Designing a minibinder for a Phytophthora ricin B lectin domain

A leucine on a surface loop is the landmark of this site, offering a hydrophobic side chain among polar neighbours. It belongs to the target, a ricin B lectin domain-containing protein from Phytophthora, which is paired here with a helical minibinder of 94 residues.

Target sequence: MASKHDIVSIMNRHTGMVLEQNLLNNSIQAFDSDLDESAHQWFRVPIGGGYFVYKNVATGNVLEHWDLKEGSGNTVAMSDDVNGPKRQWFEAKLGDIFIGLRNRASRLYIDHYGSREIRTSGEGCNYVEHRYHEEF

Starting binder sequence: MEEDVKKLAKALGIPEEEAATLFEALKVNKEFDKNPDDPEIKKKFKEMQKKMEKIYPKLKAKGIKIPVAHNDEEGEKAVVELARKLIKIVEEAQ

Here is the predicted structure of the unmutated complex.
Amino acid sequence: MASKHDIVSIMNRHTGMVLEQNLLNNSIQAFDSDLDESAHQWFRVPIGGGYFVYKNVATGNVLEHWDLKEGSGNTVAMSDDVNGPKRQWFEAKLGDIFIGLRNRASRLYIDHYGSREIRTSGEGCNYVEHRYHEEF
Amino acid sequence: MEEDVKKLAKALGIPEEEAATLFEALKVNKEFDKNPDDPEIKKKFKEMQKKMEKIYPKLKAKGIKIPVAHNDEEGEKAVVELARKLIKIVEEAQ
């Protein structure tokens, strides 16, 4: 296998929902987990310094914080351009097996609050924690 | 609708079944946006996601760009623009 071998789903600790690309309108969302769906599977590509690029298995697009704004309606989205800090995510260790995904450009964490809408938030957010669902 | 599907398939260079699925995907996504927690609508969305997994890479490889949703306004505008492009393609083919 020529891949980097870290294919993960990114599950929110509080909701159990996973990060998924919506293929019907090309957006990003939280959705119920389904092991058969490549749309919520991501290549976890290390780029050094604790930063990663997340490339969607279904589409080849990468996770991006496009408009750098905090809150609901933020444009955490998909990009076909893999370069630059908008597409680089720091894995901040938040406990035993939990991480926060912090965007290099905006310094905001990806999150969602029980709805499918993905948002970004700063510190003190109850829902910022994620865990990987790894297939070995 | 069958005539529209045939025109879209020819214009995009894809099988008619895939063109029909693309039209259906636009409708399913609008239903999903309105009622995302409805179990039957979630099931319908999930079924359409699986169909689109086969279609999406073909569209991307042909240079057919599904607009990237960077915010709610851009996402809404991109869906409307795609629908208008599909309608225009059908109208110009007549």

That leucine is the target's L24, in a loop with L23 and N25. The site also includes F31, R116 and acidic residues such as E20, D32, D34 and E37. All structures and outcomes here come from computer prediction, and none is a laboratory measurement. Each design mutates the current lead, initially the starting binder, and is compared with it. Mutated positions always belong to the binder.

1. What comes of Q to K at position 49 together with M to L at position 52? Both lie in helix 3. Q49 hydrogen-bonds to the target's E20 and the backbone of Q21 and L23, while M52 rests against L23 and L24. Result: The modelled interface deteriorates sharply. K49 forms salt bridges with the target's E20 and E37 but loses the backbone bonds, and L52 no longer reaches L24. Charge pairing may be a poor substitute for that close fit, though either mutation could be responsible.

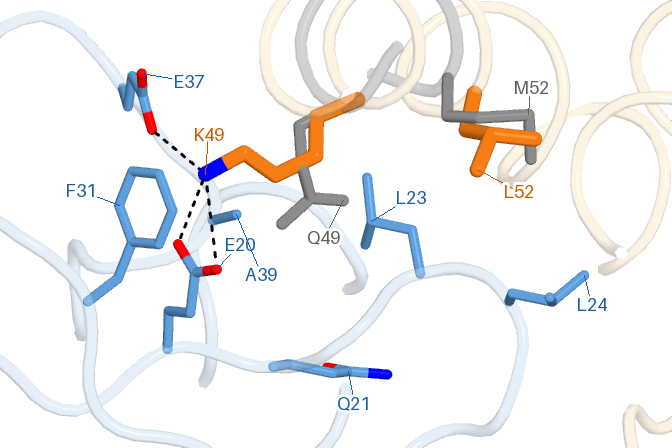
Q to K at position 49 and M to L at position 52 near the target's E20, L23, L24 and E37, with old side chains gray, new ones orange and target residues blue. In every panel, a dashed line is a polar contact in that particular model; a bond that most other predictions lack is treated as absent in the text.

2. How does K to M at position 46 fare? This helix 3 lysine forms a salt bridge with the target's D34. Result: The prediction hardly moves, and the current lead stays. M46 leans on the target's F31 instead, so either the salt bridge is worth little or the hydrophobic contact makes up for it.

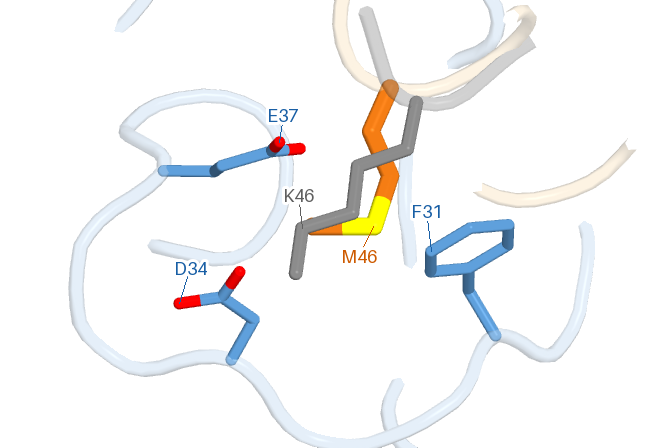
K to M at position 46, with the target's F31, D34 and E37.

3. What about K to A at position 42? K42, also in helix 3, pairs with the target's D32. Result: The predicted effect is neutral, and the mutation is not kept. A42 only grazes the target's F31 and R116, and the binder's K46 loses its bridge to D34 too. These charge pairs seem dispensable, although new binder contacts with the target's Q29, S115 and R116 may compensate.

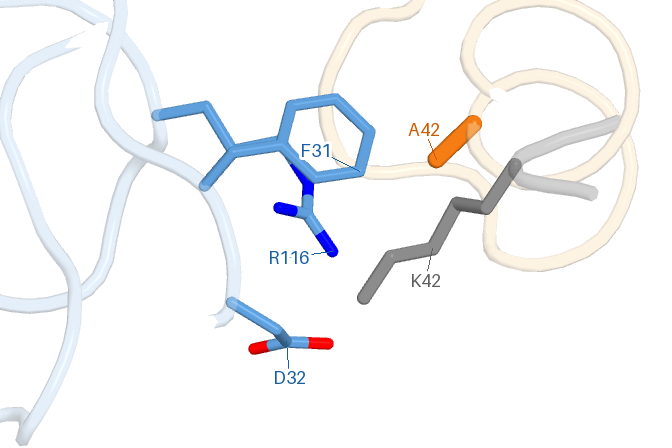
K to A at position 42, beside the target's F31, D32 and R116.

4. Does F to M at position 32 make a difference? From helix 2, F32 lies against the target's F31 and R116. Result: The modelled interface is essentially unchanged, so F32 remains. Methionine touches the same residues, suggesting that hydrophobic bulk serves here with or without a ring.

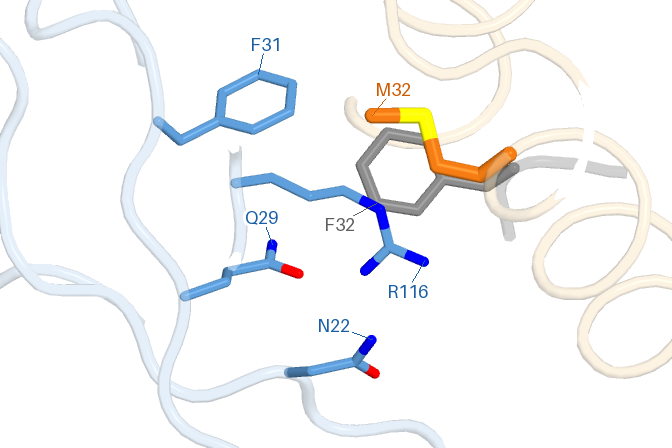
F to M at position 32, with the target's F31 and R116.

5. What follows from I to V at position 66 combined with G to E at position 75? I66, in a loop, touches the target's N26 and bonds to it through the backbone; G75, in helix 4, has no consistent partner. Result: The modelled interface improves, and this design becomes the current lead. V66 keeps the backbone bond and also meets the target's L24 and N25, while E75 forms a salt bridge with R116. A snugger loop, the new charge pair or both could account for the gain.

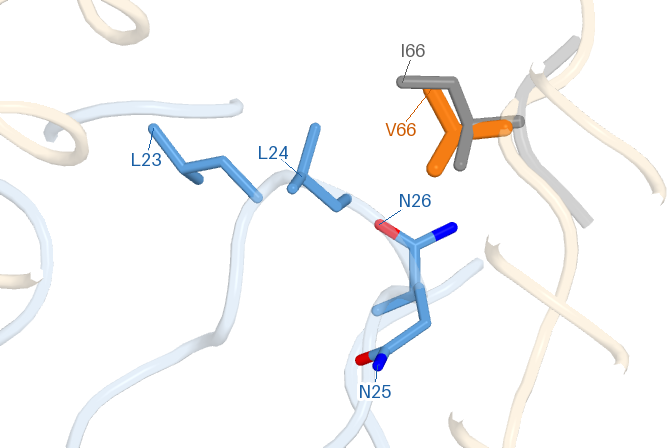
I to V at position 66, next to the target's L24, N25 and N26.

6. How does the model respond to E to S at position 53? E53, in helix 3, hydrogen-bonds to the target's S38 and the backbone of S38 and A39, but sits near the negative E37. Result: The predicted effect is positive, and S53 joins the current lead. Serine only brushes the target's L23, S38 and A58. Relief of charge repulsion may outweigh the lost hydrogen bonds.

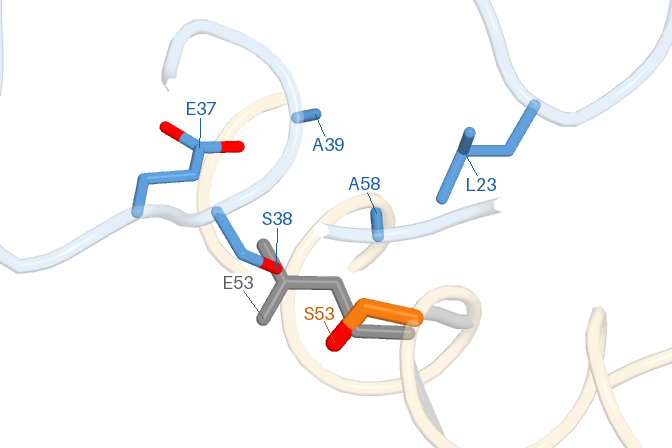
E to S at position 53, with the target's L23, E37, S38 and A58.

7. What does P to V at position 57 do? This helix 3 proline makes only glancing contact with the target's A58. Result: The predicted effect is strongly negative. V57 has no lasting target contact, while the binder's Y56 loses its hydrogen bond to N61 and M52 slips off L24. Proline may shape the helix in a way that positions these neighbours.

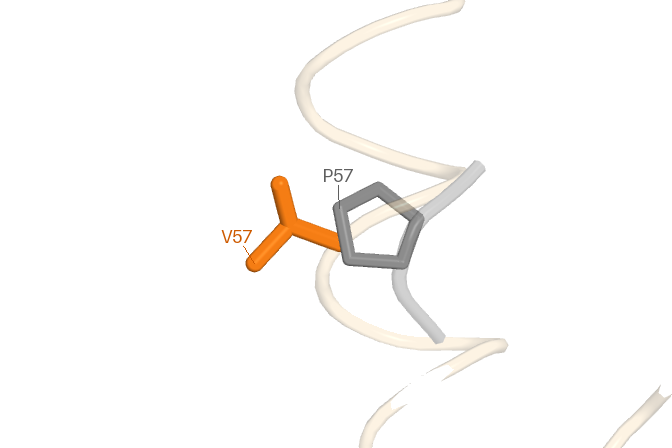
P to V at position 57, with the old binder laid onto the new pose and no target residue near enough to draw.

8. And H to V at position 70? H70, a loop residue, rests against the target's W66. Result: The modelled interface deteriorates. Valine finds no regular partner, and the binder's L82 loses touch with the target's L24. The histidine ring probably offers the tryptophan a flat surface that the shorter, branched side chain cannot.

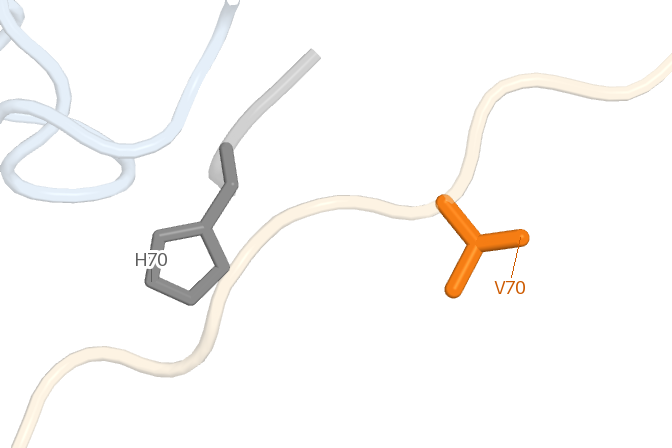
H to V at position 70, with the old binder overlaid on the new pose and no target residue within drawing range.

9. Where does F to W at position 45 take the design? F45, in helix 3, sits against the target's Q29 and F31. Result: The modelled interface improves, and W45 is carried into the current lead. It touches the target's N22 and F31 and hydrogen-bonds to E20. Elsewhere, the binder's M48 reaches L24, and its S53 and N71 bond to S38 and G73 respectively. The indole plausibly suits this mixed patch by joining a broad ring to a hydrogen-bond donor.

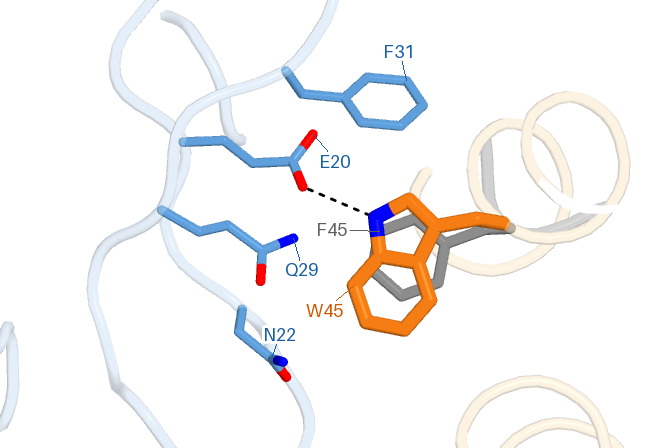
F to W at position 45, among the target's E20, N22, Q29 and F31.

10. What happens with Q to P at position 49 plus P to L at position 67? Q49 bonds to the target's E20, Q21 and L23, and the loop backbone at P67 bonds to N26. Result: A large deterioration appears in the modelled interface. P49 merely lies against the target's E37, and L67 skims N25, so both positions lose their hydrogen bonds. Proline may also distort helix 3, but the two mutations cannot be judged separately.

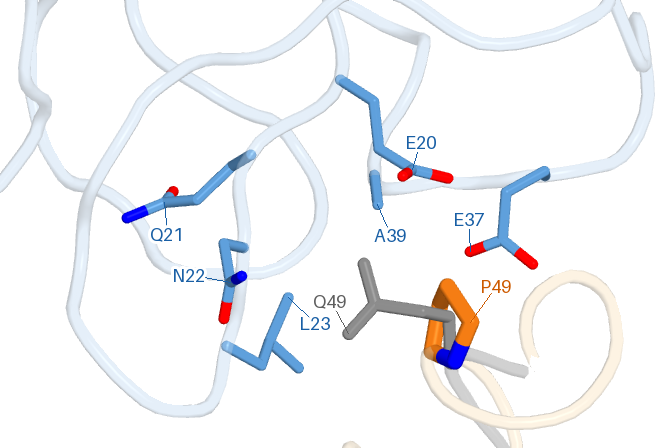
Q to P at position 49, with the target's E20, Q21, L23 and E37.

11. How much does L to I at position 82 matter? L82 reaches from helix 4 to the target's L24. Result: The predicted effect is negative and large. I82 makes no persistent contact, and the binder's M48 and M52 also come away from L24. Moving the side-chain branch closer to the backbone apparently disturbs the whole hydrophobic pocket around the target's leucine.

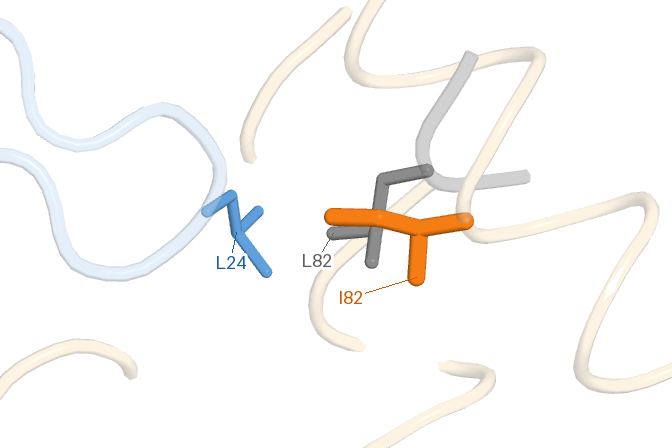
L to I at position 82, beside the target's L24.

12. What is the effect of P to H at position 67 alongside L to F at position 82? P67 makes a backbone bond to the target's N26, and L82 touches L24. Result: The modelled interface deteriorates severely. F82 still meets L24, but H67 loses the N26 bond, and the binder's A69 and N71 lose backbone bonds to the target's N25 and G73. The loop may need proline's rigidity, or the bulkier ring at 82 may displace it.

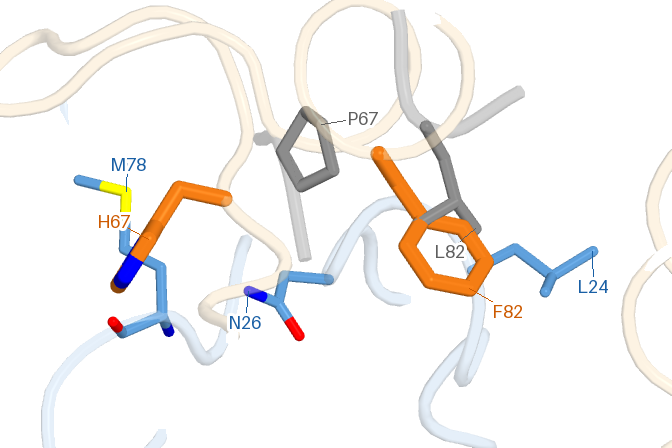
P to H at position 67 and L to F at position 82, with the target's L24, N26 and M78.

13. How about P to V at position 36 with V to L at position 79? P36, in a loop, is at the fringe of the target's S115 and R116; V79, in helix 4, contacts L24 and N25. Result: Together they have a negative predicted effect. V36 settles against R116, while L79 keeps L24 but gives up N25, as does the backbone of the binder's E75. Leucine may fit this spot less well, although the lost proline could also contribute.

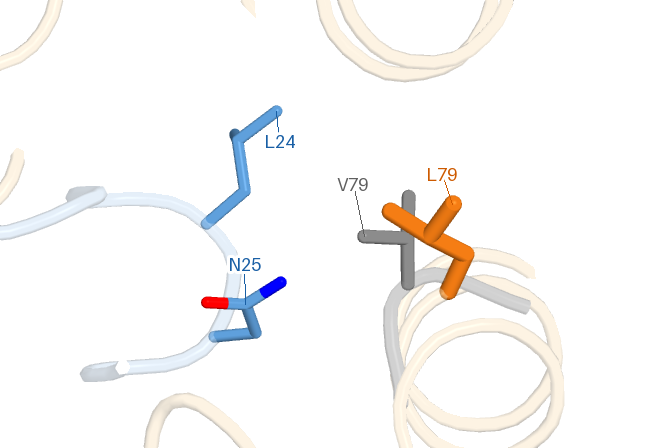
V to L at position 79, near the target's L24 and N25.

14. Does D to S at position 37 alter anything? This loop aspartate scarcely reaches the target's S115. Result: No real change is predicted, and the current lead stands. Serine is just as peripheral, which probably explains the indifference.

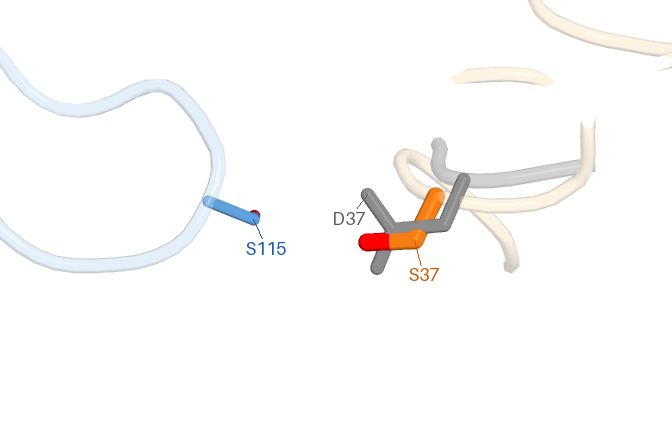
D to S at position 37, with the target's S115.

15. What does W to Y at position 45 bring? W45 hydrogen-bonds to the target's E20 and lies against N22 and F31. Result: The predicted effect is negative. Y45 bonds to the target's E20, N22 and Q29 and still touches F31, yet the contacts that the binder's M48, S53 and N71 gained with tryptophan disappear. The indole's size and shape seem to matter more than extra hydrogen bonds.

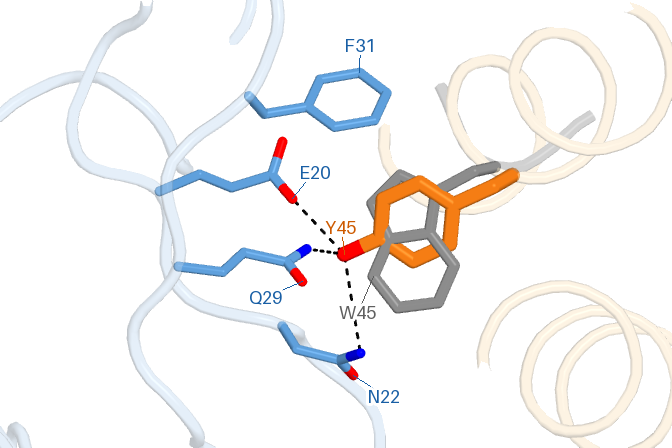
W to Y at position 45, with the target's E20, N22, Q29 and F31.

16. How do S to E at position 53 and D to P at position 72 behave together? S53 bonds to the target's S38; D72, in helix 4, bonds to S72 but lies near the like-charged E117. Result: The modelled interface holds level, and neither mutation is adopted. E53 regains its bonds to the target's S38 and A39 and its closeness to E37, while P72 only brushes G73 and E117. One repulsion may have been traded for another, though this pairing cannot establish that.

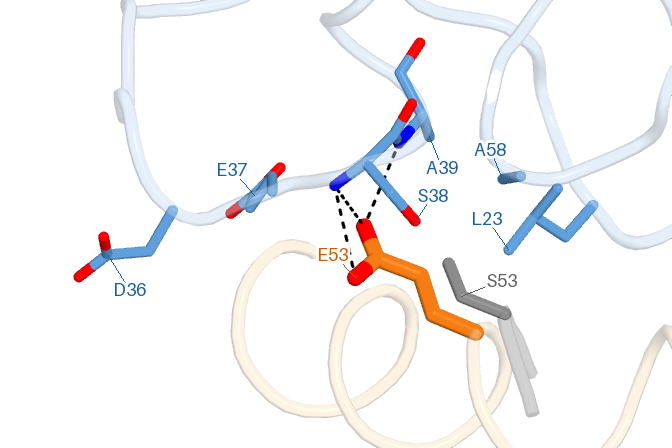
S to E at position 53, with the target's L23, E37, S38 and A39.

17. What comes of K to R at position 46? In the current lead, K46 touches the target's F31 and forms a salt bridge with D34. Result: The predicted effect is negligible, so lysine stays. Arginine keeps those contacts and adds hydrogen bonds to the backbone of the target's D32 and S33. With methionine also neutral earlier, this position appears tolerant of long side chains, charged or not.

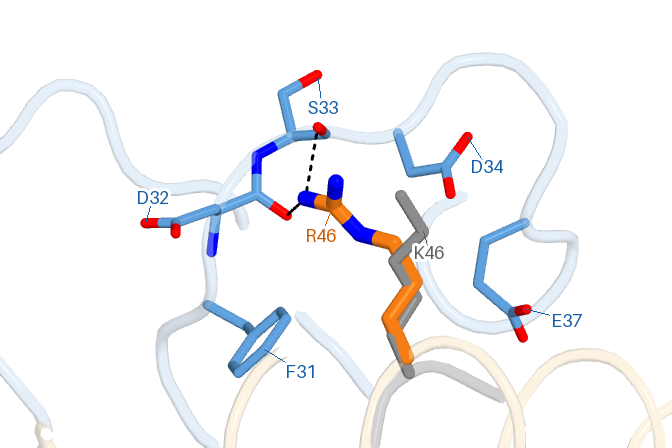
K to R at position 46, alongside the target's F31, D32, S33 and D34.

18. How does W to R at position 45 turn out? The tryptophan spans the target's E20, N22 and F31. Result: The modelled interface deteriorates. R45 forms a salt bridge with E20 and touches F31 but leaves N22, and the binder's D33 and K46 lose their bridges to R116 and D34. As with tyrosine, engaging E20 seems insufficient without the broad indole.

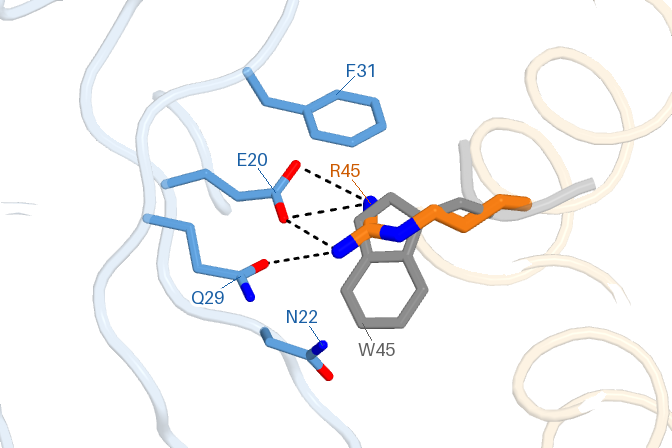
W to R at position 45, with the target's E20, N22 and F31.

19. What does V to N at position 66 change? V66 nestles against the target's L24 and N26, with a backbone bond to N26. Result: The predicted effect is heavily negative. N66 keeps that bond and adds one to the backbone of the target's L23, but the binder's P67, N71 and E75 lose their backbone bonds. A polar amide beside L24 probably unsettles a loop that valine or isoleucine can anchor.

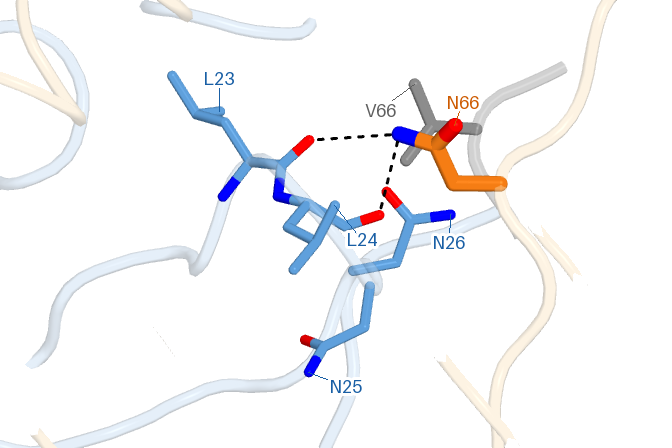
V to N at position 66, with the target's L23, L24, N25 and N26.

The best design overall is design 9, which carries F to W at position 45, E to S at position 53, I to V at position 66 and G to E at position 75. Its modelled interface is greatly improved over the start and is predicted with confidence.

Final binder sequence: MEEDVKKLAKALGIPEEEAATLFEALKVNKEFDKNPDDPEIKKKWKEMQKKMSKIYPKLKAKGIKVPVAHNDEEEEKAVVELARKLIKIVEEAQ

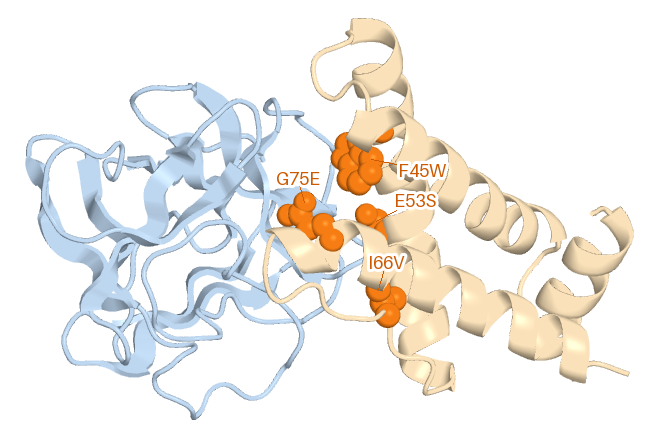
The whole final complex, with the target pale blue, the binder pale orange and side chains that differ from the start as orange spheres.

What does this target want from a binder? The predictions favor a closely fitted hydrophobic pocket around the target's L24, built from the binder's A25, M48, M52, V66, V79 and L82 together with N29. They favor leucine over isoleucine at 82, and a nonpolar side chain over asparagine at 66. At 45 they prefer tryptophan, which covers the target's F31 while bonding to E20.

Around this core, the predictions favor keeping the binder's P57, its H70 against the target's W66, and the loop backbone bonds to N25, N26 and G73. The binder's Q49 and P67 also look worth preserving, though each is mutated only in combination. At 53, facing the acidic E37, small neutral serine is preferred to glutamate when that is the only change. Binder positions 32, 37, 42 and 46 tolerate the substitutions tried. The thing to avoid, by these predictions, is gaining a salt bridge or hydrogen bond at the expense of the fit around L24 or the backbone bonds beside it.